An isoleucine, surrounded by antibody aromatic rings, sat at the heart of a mostly helical site on the target, Mobile element protein. The binder was an antibody Fv that met this site through its VH loops. Every structure here was computed, and every effect on binding was a judgment drawn from a modelled interface rather than a measurement.

Target sequence: MRARRNKTVAQQCRYYGIENIYDYMVSVYINGNITPFREMYKELCTDAQRLFIDYIFDEVPRVYHQEIIRATI

Starting design: VH: QVQLVQSGAEVKKPGASVKVSCKGSGYRFTFYVIHWVRQAPGQRLEWIGEIDPYDGIAKYNQKFKGRVTLTVDISASTAYMELSSLRSEDTAVYYCARLQFLLGVKSLGIWGQGTLVTVSS VL: DVVMTQSPLSLPVTPGEPASISCRSSQSLVDDDGNNQLNWYLQKPGQSPQLLIYGASNRASGVPDRFSGSGSGTDFTLKISRVEAEDVGVYYCMQSLQLPFTFGQGTKVEIK

This is the structural model for those sequences.
């Protein structure tokens, strides 16, 4: 079954079996898996999406900031 | 400073195994897939496999599947390549390299210094 | 596997002169997003490979602007506008479109 919309961070962690979903999403993008990255982002609720954007600026190398943000649109 | 530091040179007899380490530093180790590539004397570079440190899942060049095992130790920020049933044609410099994905392109941007493995009777 | 073919395999050059290296692939390296998955590496004597060009034409960080890449699909070229002594070594193209990643035979650039 495809992932459902409007998941919290905790729900997304449970769905994918991942301890830190934001770290996982970044790793997925950095390793060239754009389609799965976009799907995981779209599955998050709005608040979790906004926190992910903050996470990018806090934790991800600057060279990736613009590309990853563009991939979320 | 981002770097990959590999273990030292090894001399092995045919039939033995070798395990090469690759320690990453200066970056978030679980963000990047580690690739392994070798170069026999006078030969082109040859891809061995890759391992994703996030989940420990490896993919192998079928040429080596069955003899190569890739693993990671996340707590030590270290990747390992083990090659078993060594033959003289396995004599090569073995490299680890970190995958990057920039502007939609996959490339091997950071390389370890290489580990010479010599297989001789 | 994607076969990568370089020419020439040996390239003696006079310092200050241009150099050109060709790389051809057995299939198109253009991915679904229109990006060429073609990379160039230099291996200086006694060193590990270093990335020069990624995506056919993008210079890696710290690479001098005398290095340029061009081409698309199956035919790619690396150019050095004015060869310097520090440019000696073996140049490899590599495709990253699919696993296994595959390399060309290498082009050995030497000073005459």
């Amino acid at each position: 079954m495809r992932a459902r919309r409007n998941k919290t961070v905790a729900q997304q962690c449970r769905y994918y079996g991942i301890e830190n979903i934001y770290d996982y999403m970044v790793s997925v993008y950095i390793n060239g898996n754009i389609t799965p990255f976009r799907e995981m982002y779209k599955e998050l609720c709005t608040d979790a999406q906004r926190l992910f954007i903050d996470y990018i600026f806090d934790e991800v190398p600057r060279v990736y900031h613009q590309e990853i943000i563009r991939a979320t649109i | 400073q981002v770097q990959l530091v590999q273990s030292g040179a090894e001399v092995k007899k045919p039939g033995a195994s070798v395990k090469v380490s690759c320690k990453g530093s200066g970056y978030r180790f679980t963000f990047y897939v580690i690739h392994w590539v070798r170069q026999a004397p006078g030969q082109r570079l040859e891809w061995i496999g890759e391992i994703d440190p996030y989940d420990g899942i490896a993919k192998y060049n079928q040429k080596f599947k069955g003899r190569v095992t890739l693993t990671v130790d996340i707590s030590a920020s270290t990747a390992y390549m083990e090659l078993s049933s060594l033959r003289s044609e396995d004599t090569a410099v073995y490299y680890c390299a970190r995958l990057q994905f920039l502007l939609g392109v996959k490339s091997l941007g950071i390389w370890g210094q290489g580990t010479l493995v010599t297989v001789s009777s | 596997d994607v076969v990568m073919t370089q020419s020439p395999l040996s390239l003696p050059v006079t310092p200050g002169e241009p150099a050109s290296i060709s790389c051809r692939s057995s299939q198109s390296l253009v991915d679904d997003d229109g990006n060429n998955q073609l990379n160039w590496y230099l291996q200086k004597p006694g060193q590990s490979p270093q990335l020069l060009i990624y995506g056919a034409s993008n210079r890696a960080s710290g690479v001098p602007d005398r290095f340029s890449g061009s081409g698309s699909g199956t035919d790619f070229t690396l150019k050095i506008s004015r060869v310097e002594a520090e440019d000696v070594g073996v140049y490899y193209c590599m495709q990253s479109l699919q696993l296994p990643f595959t390399f060309g035979q290498g082009t050995k650039v030497e000073i005459k």

Residues are numbered sequentially along each chain. Each candidate was built on, and compared with, the best design so far, called the baseline.

## Candidate 1: VH F101I

VH Phe101, in CDR-H3, lay against target Tyr29, Ile30, Gly32 and Ile34, while its backbone hydrogen-bonded to target Tyr64. For the binder in complex with the target, F101I was predicted to be a strongly affinity-reducing change, and it was dropped. No reliable binding pose emerged. Isoleucine is also hydrophobic, but its short, branched shape probably could not cover the same surface as a flat ring.

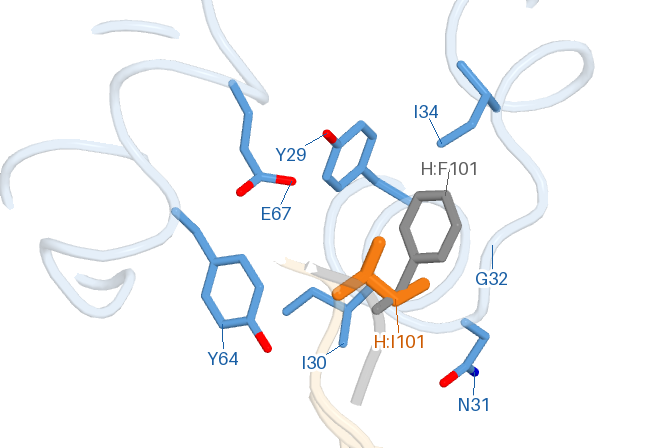
VH F101I, with the old side chain in gray, the new one in orange, and target residues including Tyr29, Ile30, Ile34 and Tyr64 in blue. The close-ups each come from a single predicted structure, whose polar contacts are dashed; only those that persist from model to model count as bonds in the text.

## Candidate 2: VH Y54L

In CDR-H2, VH Tyr54 touched target Ile18, Asp23 and Tyr24 and hydrogen-bonded to the backbone of target Asn20. With Y54L, predicted binding held about steady, so the baseline stood. Leucine kept only the Tyr24 contact, suggesting that the tyrosine's other interactions brought little net benefit.

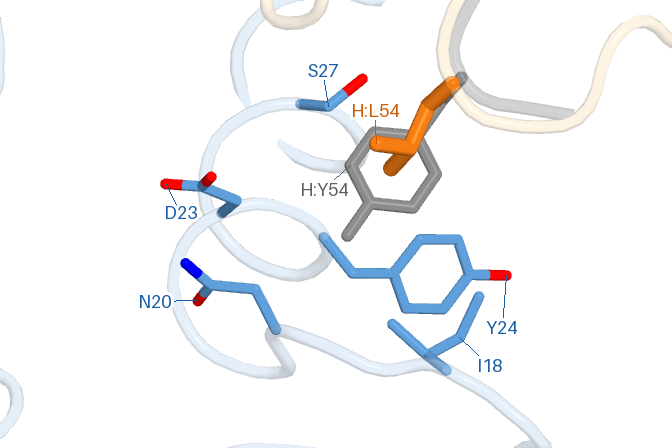
VH Y54L beside target Ile18, Asn20, Asp23 and Tyr24.

## Candidate 3: VH Q100N and L103K

Both swaps fell in CDR-H3, where VH Gln100 grazed target Ile30 and Tyr64, and the backbone of VH Leu103 hydrogen-bonded to target Glu67. The prediction classed the pair as roughly affinity-neutral, and neither was kept. Asparagine made the same glancing contacts, while lysine preserved the backbone bond without forming a salt bridge. A main-chain contact can often survive a change of side chain, as this one apparently did.

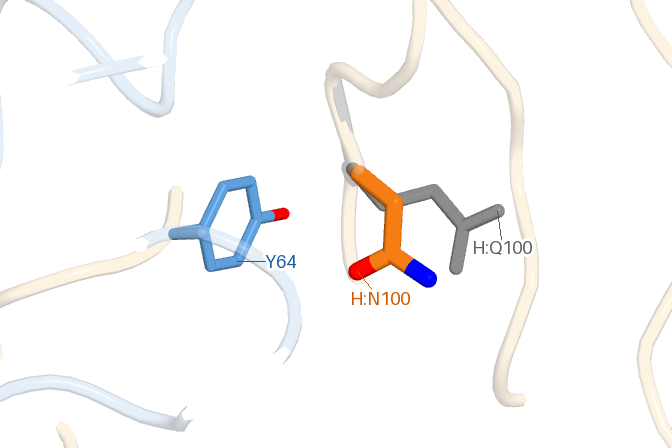
VH Q100N near target Tyr64.

## Candidate 4: VH D55L

VH Asp55, in CDR-H2, had no consistent contact with the target. In the presence of D55L, modelled binding appeared enhanced, and this candidate became the baseline. Leucine rested against target Tyr24. The gain likely came from replacing a charged group, which is costly to bury, with a nonpolar one that could cover the aromatic ring.

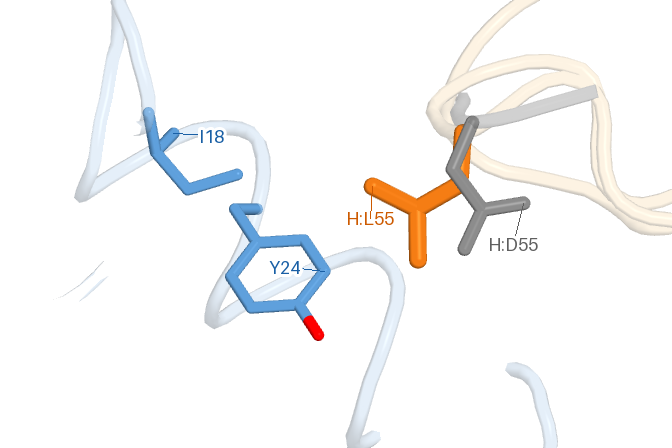
VH D55L with target Ile18 and Tyr24.

## Candidate 5: VH R28K

VH Arg28, in CDR-H1, formed salt bridges with target Asp23 and Glu59 and a hydrogen bond with target Tyr55. R28K basically left predicted binding as it was, and the baseline kept arginine. Lysine reproduced all these interactions, so the acidic patch seemed to accept either positively charged side chain.

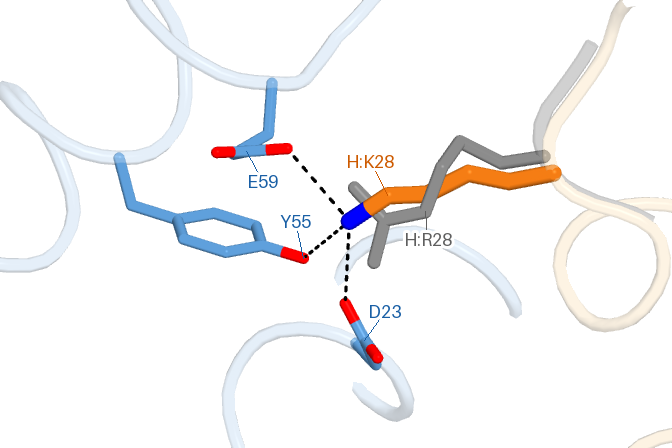
VH R28K with target Asp23, Tyr55 and Glu59.

## Candidate 6: VH F101R

This swap put arginine in place of the VH Phe101 ring that met target Tyr29, Ile30, Gly32 and Ile34. In the F101R variant, computed recognition of the target was far poorer, and the baseline was unchanged. The Fv could not be placed with confidence. A flexible, charged side chain was presumably a poor match for this largely nonpolar surface.

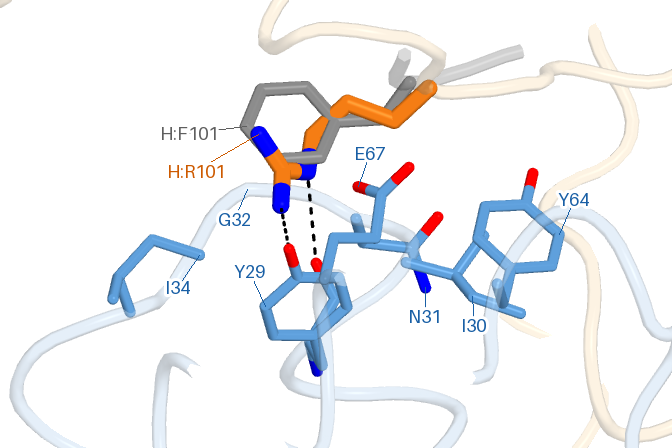
VH F101R among target Tyr29, Ile30, Gly32, Ile34 and Tyr64.

## Candidate 7: VH T30Y and L102I

VH Thr30, in CDR-H1, made a backbone hydrogen bond to target Ser27, while VH Leu102, in CDR-H3, leaned on target Val63 and Tyr64. Together, T30Y and L102I were predicted to be an affinity-reducing change, and both were set aside.

VH Tyr30 touched and hydrogen-bonded to target Asp23, and the bond to target Ser27 now came from the backbone of VH Phe31. VH Ile102 kept leucine's partners. These contacts did not explain the decline, and neither swap could be singled out.

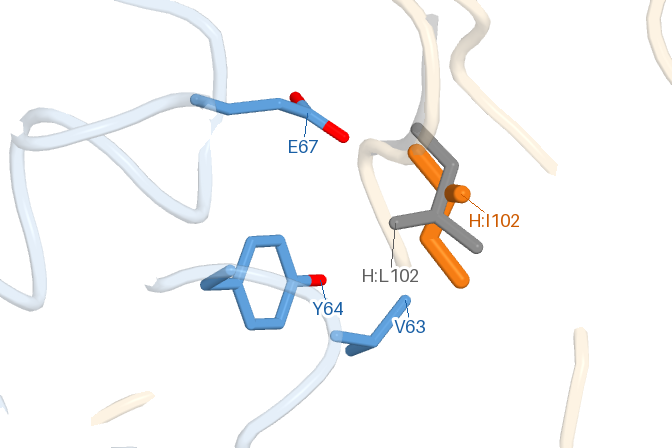
VH L102I beside target Val63, Tyr64 and Glu67.

## Candidate 8: VH F101L

Here leucine replaced VH Phe101 at the patch around target Ile30 and Ile34. With F101L, predicted binding deteriorated sharply against the baseline, which kept phenylalanine. There was no trustworthy pose to inspect. Leucine branches farther from the backbone than isoleucine yet fared similarly, pointing to the missing ring as the likely problem.

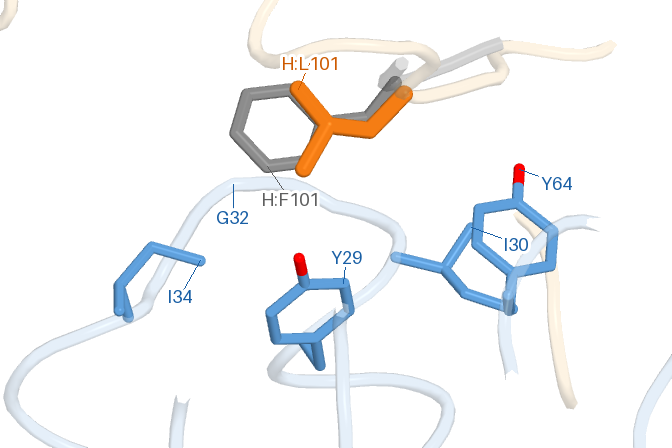
VH F101L with target Tyr29, Ile30, Gly32, Ile34 and Tyr64.

## Candidate 9: VH Y54R and F101M

This candidate altered both VH Tyr54, which contacted target Ile18, Asn20, Asp23 and Tyr24, and VH Phe101, on the patch around target Ile30. The computed classification was strongly affinity-reducing, and the pair was discarded. No dependable arrangement of the complex was found. Loss of the Phe101 ring would fit the earlier results, although a contribution from Y54R could not be excluded.

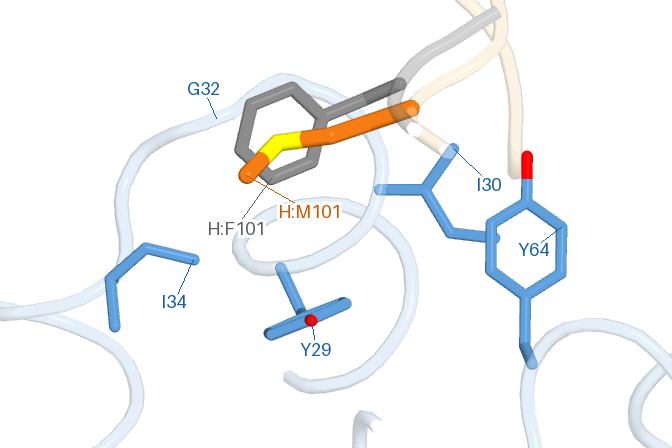
VH F101M with target Tyr29, Ile30, Gly32, Ile34 and Tyr64.

## Candidate 10: VH V33N and Y54I

VH Val33, in CDR-H1, touched target Asn31 and bonded to it through the backbone, while VH Tyr54 reached target Ile18, Asn20, Asp23 and Tyr24. With V33N and Y54I present, modelled binding appeared greatly enhanced, and both joined D55L in the baseline.

VH Asn33 retained valine's contacts and added a side-chain hydrogen bond to target Asn31. VH Ile54 sat against target Asp23 and Tyr24, and a new hydrogen bond linked the backbones of VH Phe101 and target Ile30. Amides can both donate and accept hydrogen bonds, so the asparagine pairing may have helped, as may the compact isoleucine. Neither swap was tested alone.

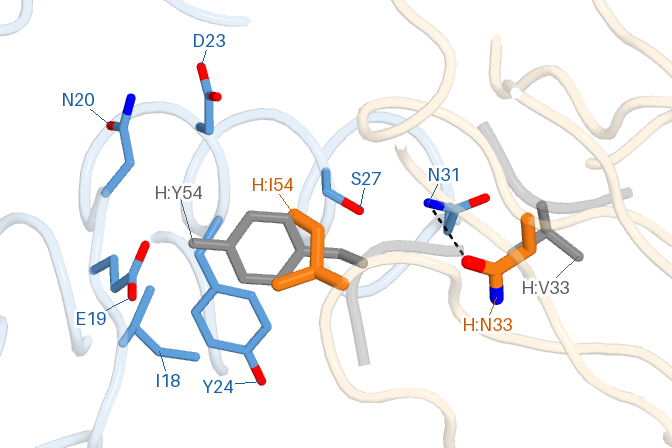
VH Y54I and V33N with target residues including Asp23, Tyr24 and Asn31.

## Candidate 11: VH Y32I

In the new baseline, VH Tyr32 of CDR-H1 contacted target Ile30 and Tyr64. What Y32I did was cut predicted binding severely, so tyrosine stayed. Isoleucine reached only Ile30, and VH Phe101 lost its backbone hydrogen bonds to both target residues. The tyrosine may therefore have braced CDR-H3 as well as touching the target.

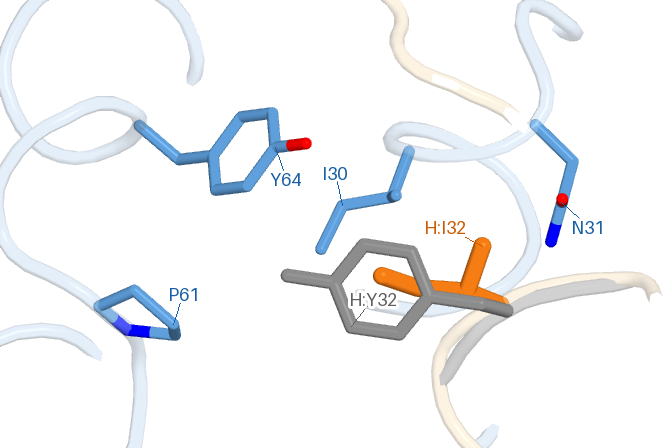
VH Y32I near target Ile30, Asn31, Pro61 and Tyr64.

## Candidate 12: VH I54D

VH Ile54 lay against target Asp23 and Tyr24. In the I54D variant, recognition of the target was predicted to be much poorer, and the swap was rejected. Aspartate touched only Tyr24, and VH Tyr32 lost contact with target Tyr64. Repulsion from target Asp23, along with the cost of stripping water from a carboxylate, was a plausible cause.

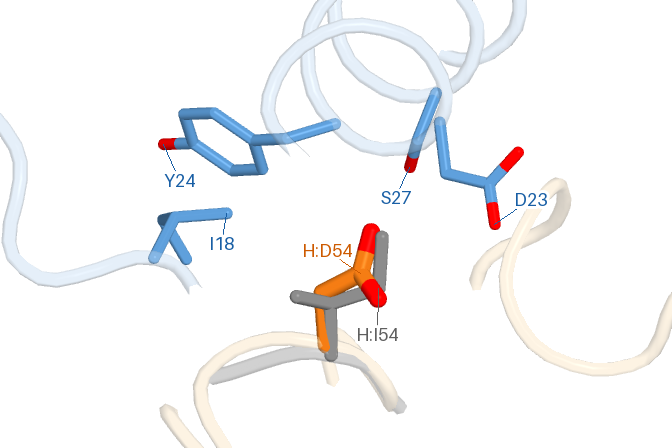
VH I54D beside target Ile18, Asp23, Tyr24 and Ser27.

## Candidate 13: VH L102N

VH Leu102 made nonpolar contact with target Val63 and Tyr64. In the modelled complex, L102N was an affinity-reducing change and was not carried forward. Asparagine only brushed Tyr64. The backbone bonds from VH Phe101 to target Ile30 and Tyr64 disappeared, as did that from VH Leu103 to target Glu67. Leucine's packing probably helped seat this whole stretch of the loop.

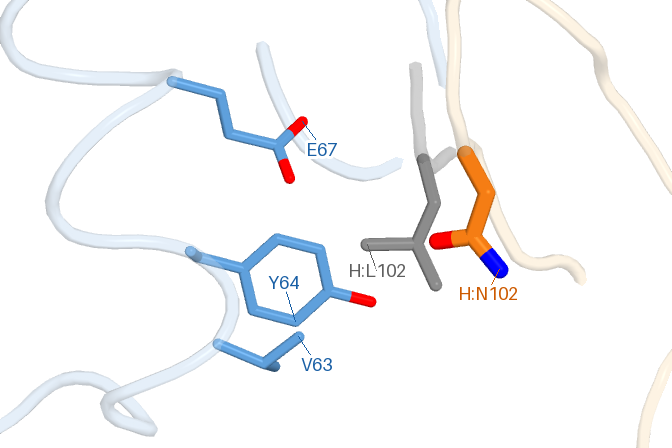
VH L102N with target Val63, Tyr64 and Glu67.

## Candidate 14: VH K106H

VH Lys106, in CDR-H3, rested on target Gly32. With K106H, predicted binding deteriorated relative to the baseline, so lysine remained. Histidine traded that contact for a hydrogen bond to the backbone of target Asn31. A new hydrogen bond must compete with water, and this one may not have repaid the loss of lysine's packing or charge.

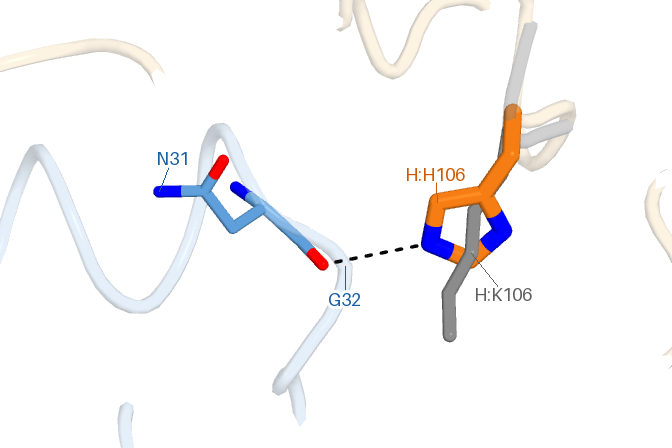
VH K106H near target Asn31 and Gly32.

## Candidate 15: VH Q100D

VH Gln100 still made only light contact with target Ile30 and Tyr64. The prediction classed Q100D as affinity-enhancing, and it entered the baseline. Aspartate hydrogen-bonded to target Tyr64, although VH Tyr32 no longer touched that residue.

A carboxylate is a good acceptor for a tyrosine hydroxyl. The similarly sized asparagine had made no such bond, hinting that charge mattered more than shortening, though it was tried alongside another swap on an earlier baseline.

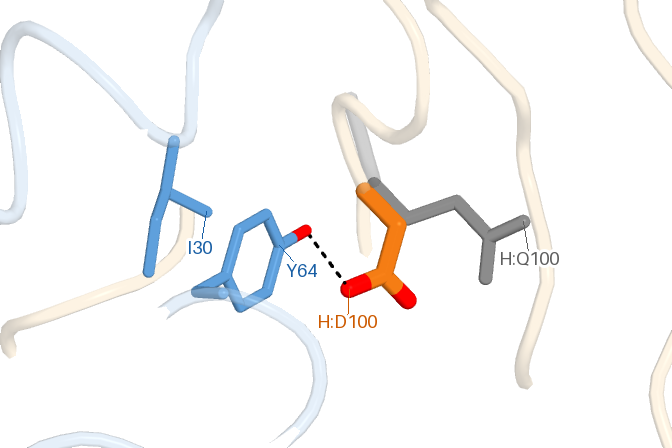
VH Q100D with target Ile30 and Tyr64.

## The resulting design

Candidate 15 was the best overall, with far better predicted binding than the starting design. It carried VH V33N, Y54I, D55L and Q100D, with VL unchanged.

Final design: VH: QVQLVQSGAEVKKPGASVKVSCKGSGYRFTFYNIHWVRQAPGQRLEWIGEIDPILGIAKYNQKFKGRVTLTVDISASTAYMELSSLRSEDTAVYYCARLDFLLGVKSLGIWGQGTLVTVSS VL: DVVMTQSPLSLPVTPGEPASISCRSSQSLVDDDGNNQLNWYLQKPGQSPQLLIYGASNRASGVPDRFSGSGSGTDFTLKISRVEAEDVGVYYCMQSLQLPFTFGQGTKVEIK

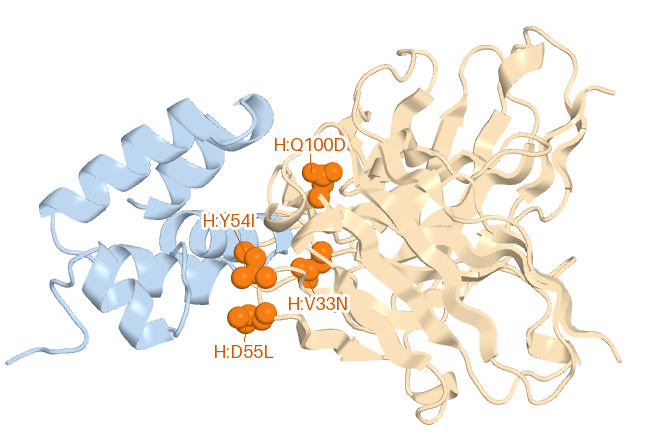
The whole final complex, with the target in pale blue, the binder in pale orange and side chains that differ from the start as orange spheres.

The final interface was modelled with confidence and was carried by VH. Above all, the predictions favored phenylalanine at VH 101, against target Tyr29, Ile30, Gly32 and Ile34. Around it they favored aromatic VH Tyr32 on target Ile30, nonpolar VH Leu102 on target Val63 and Tyr64, and VH Lys106 on target Gly32. VH Phe31 also packed broadly, but was never varied.

Near target Tyr24, the preferred design had hydrophobic side chains at VH 54 and 55. Its polar groups had specific partners: a positive charge at VH 28 for target Asp23 and Glu59, an amide at VH 33 for target Asn31, and a carboxylate at VH 100 for target Tyr64. The predictions argued against removing the ring at VH 32 or 101, placing an acid at VH 54, putting a small polar residue at VH 102, or exchanging lysine for histidine at VH 106.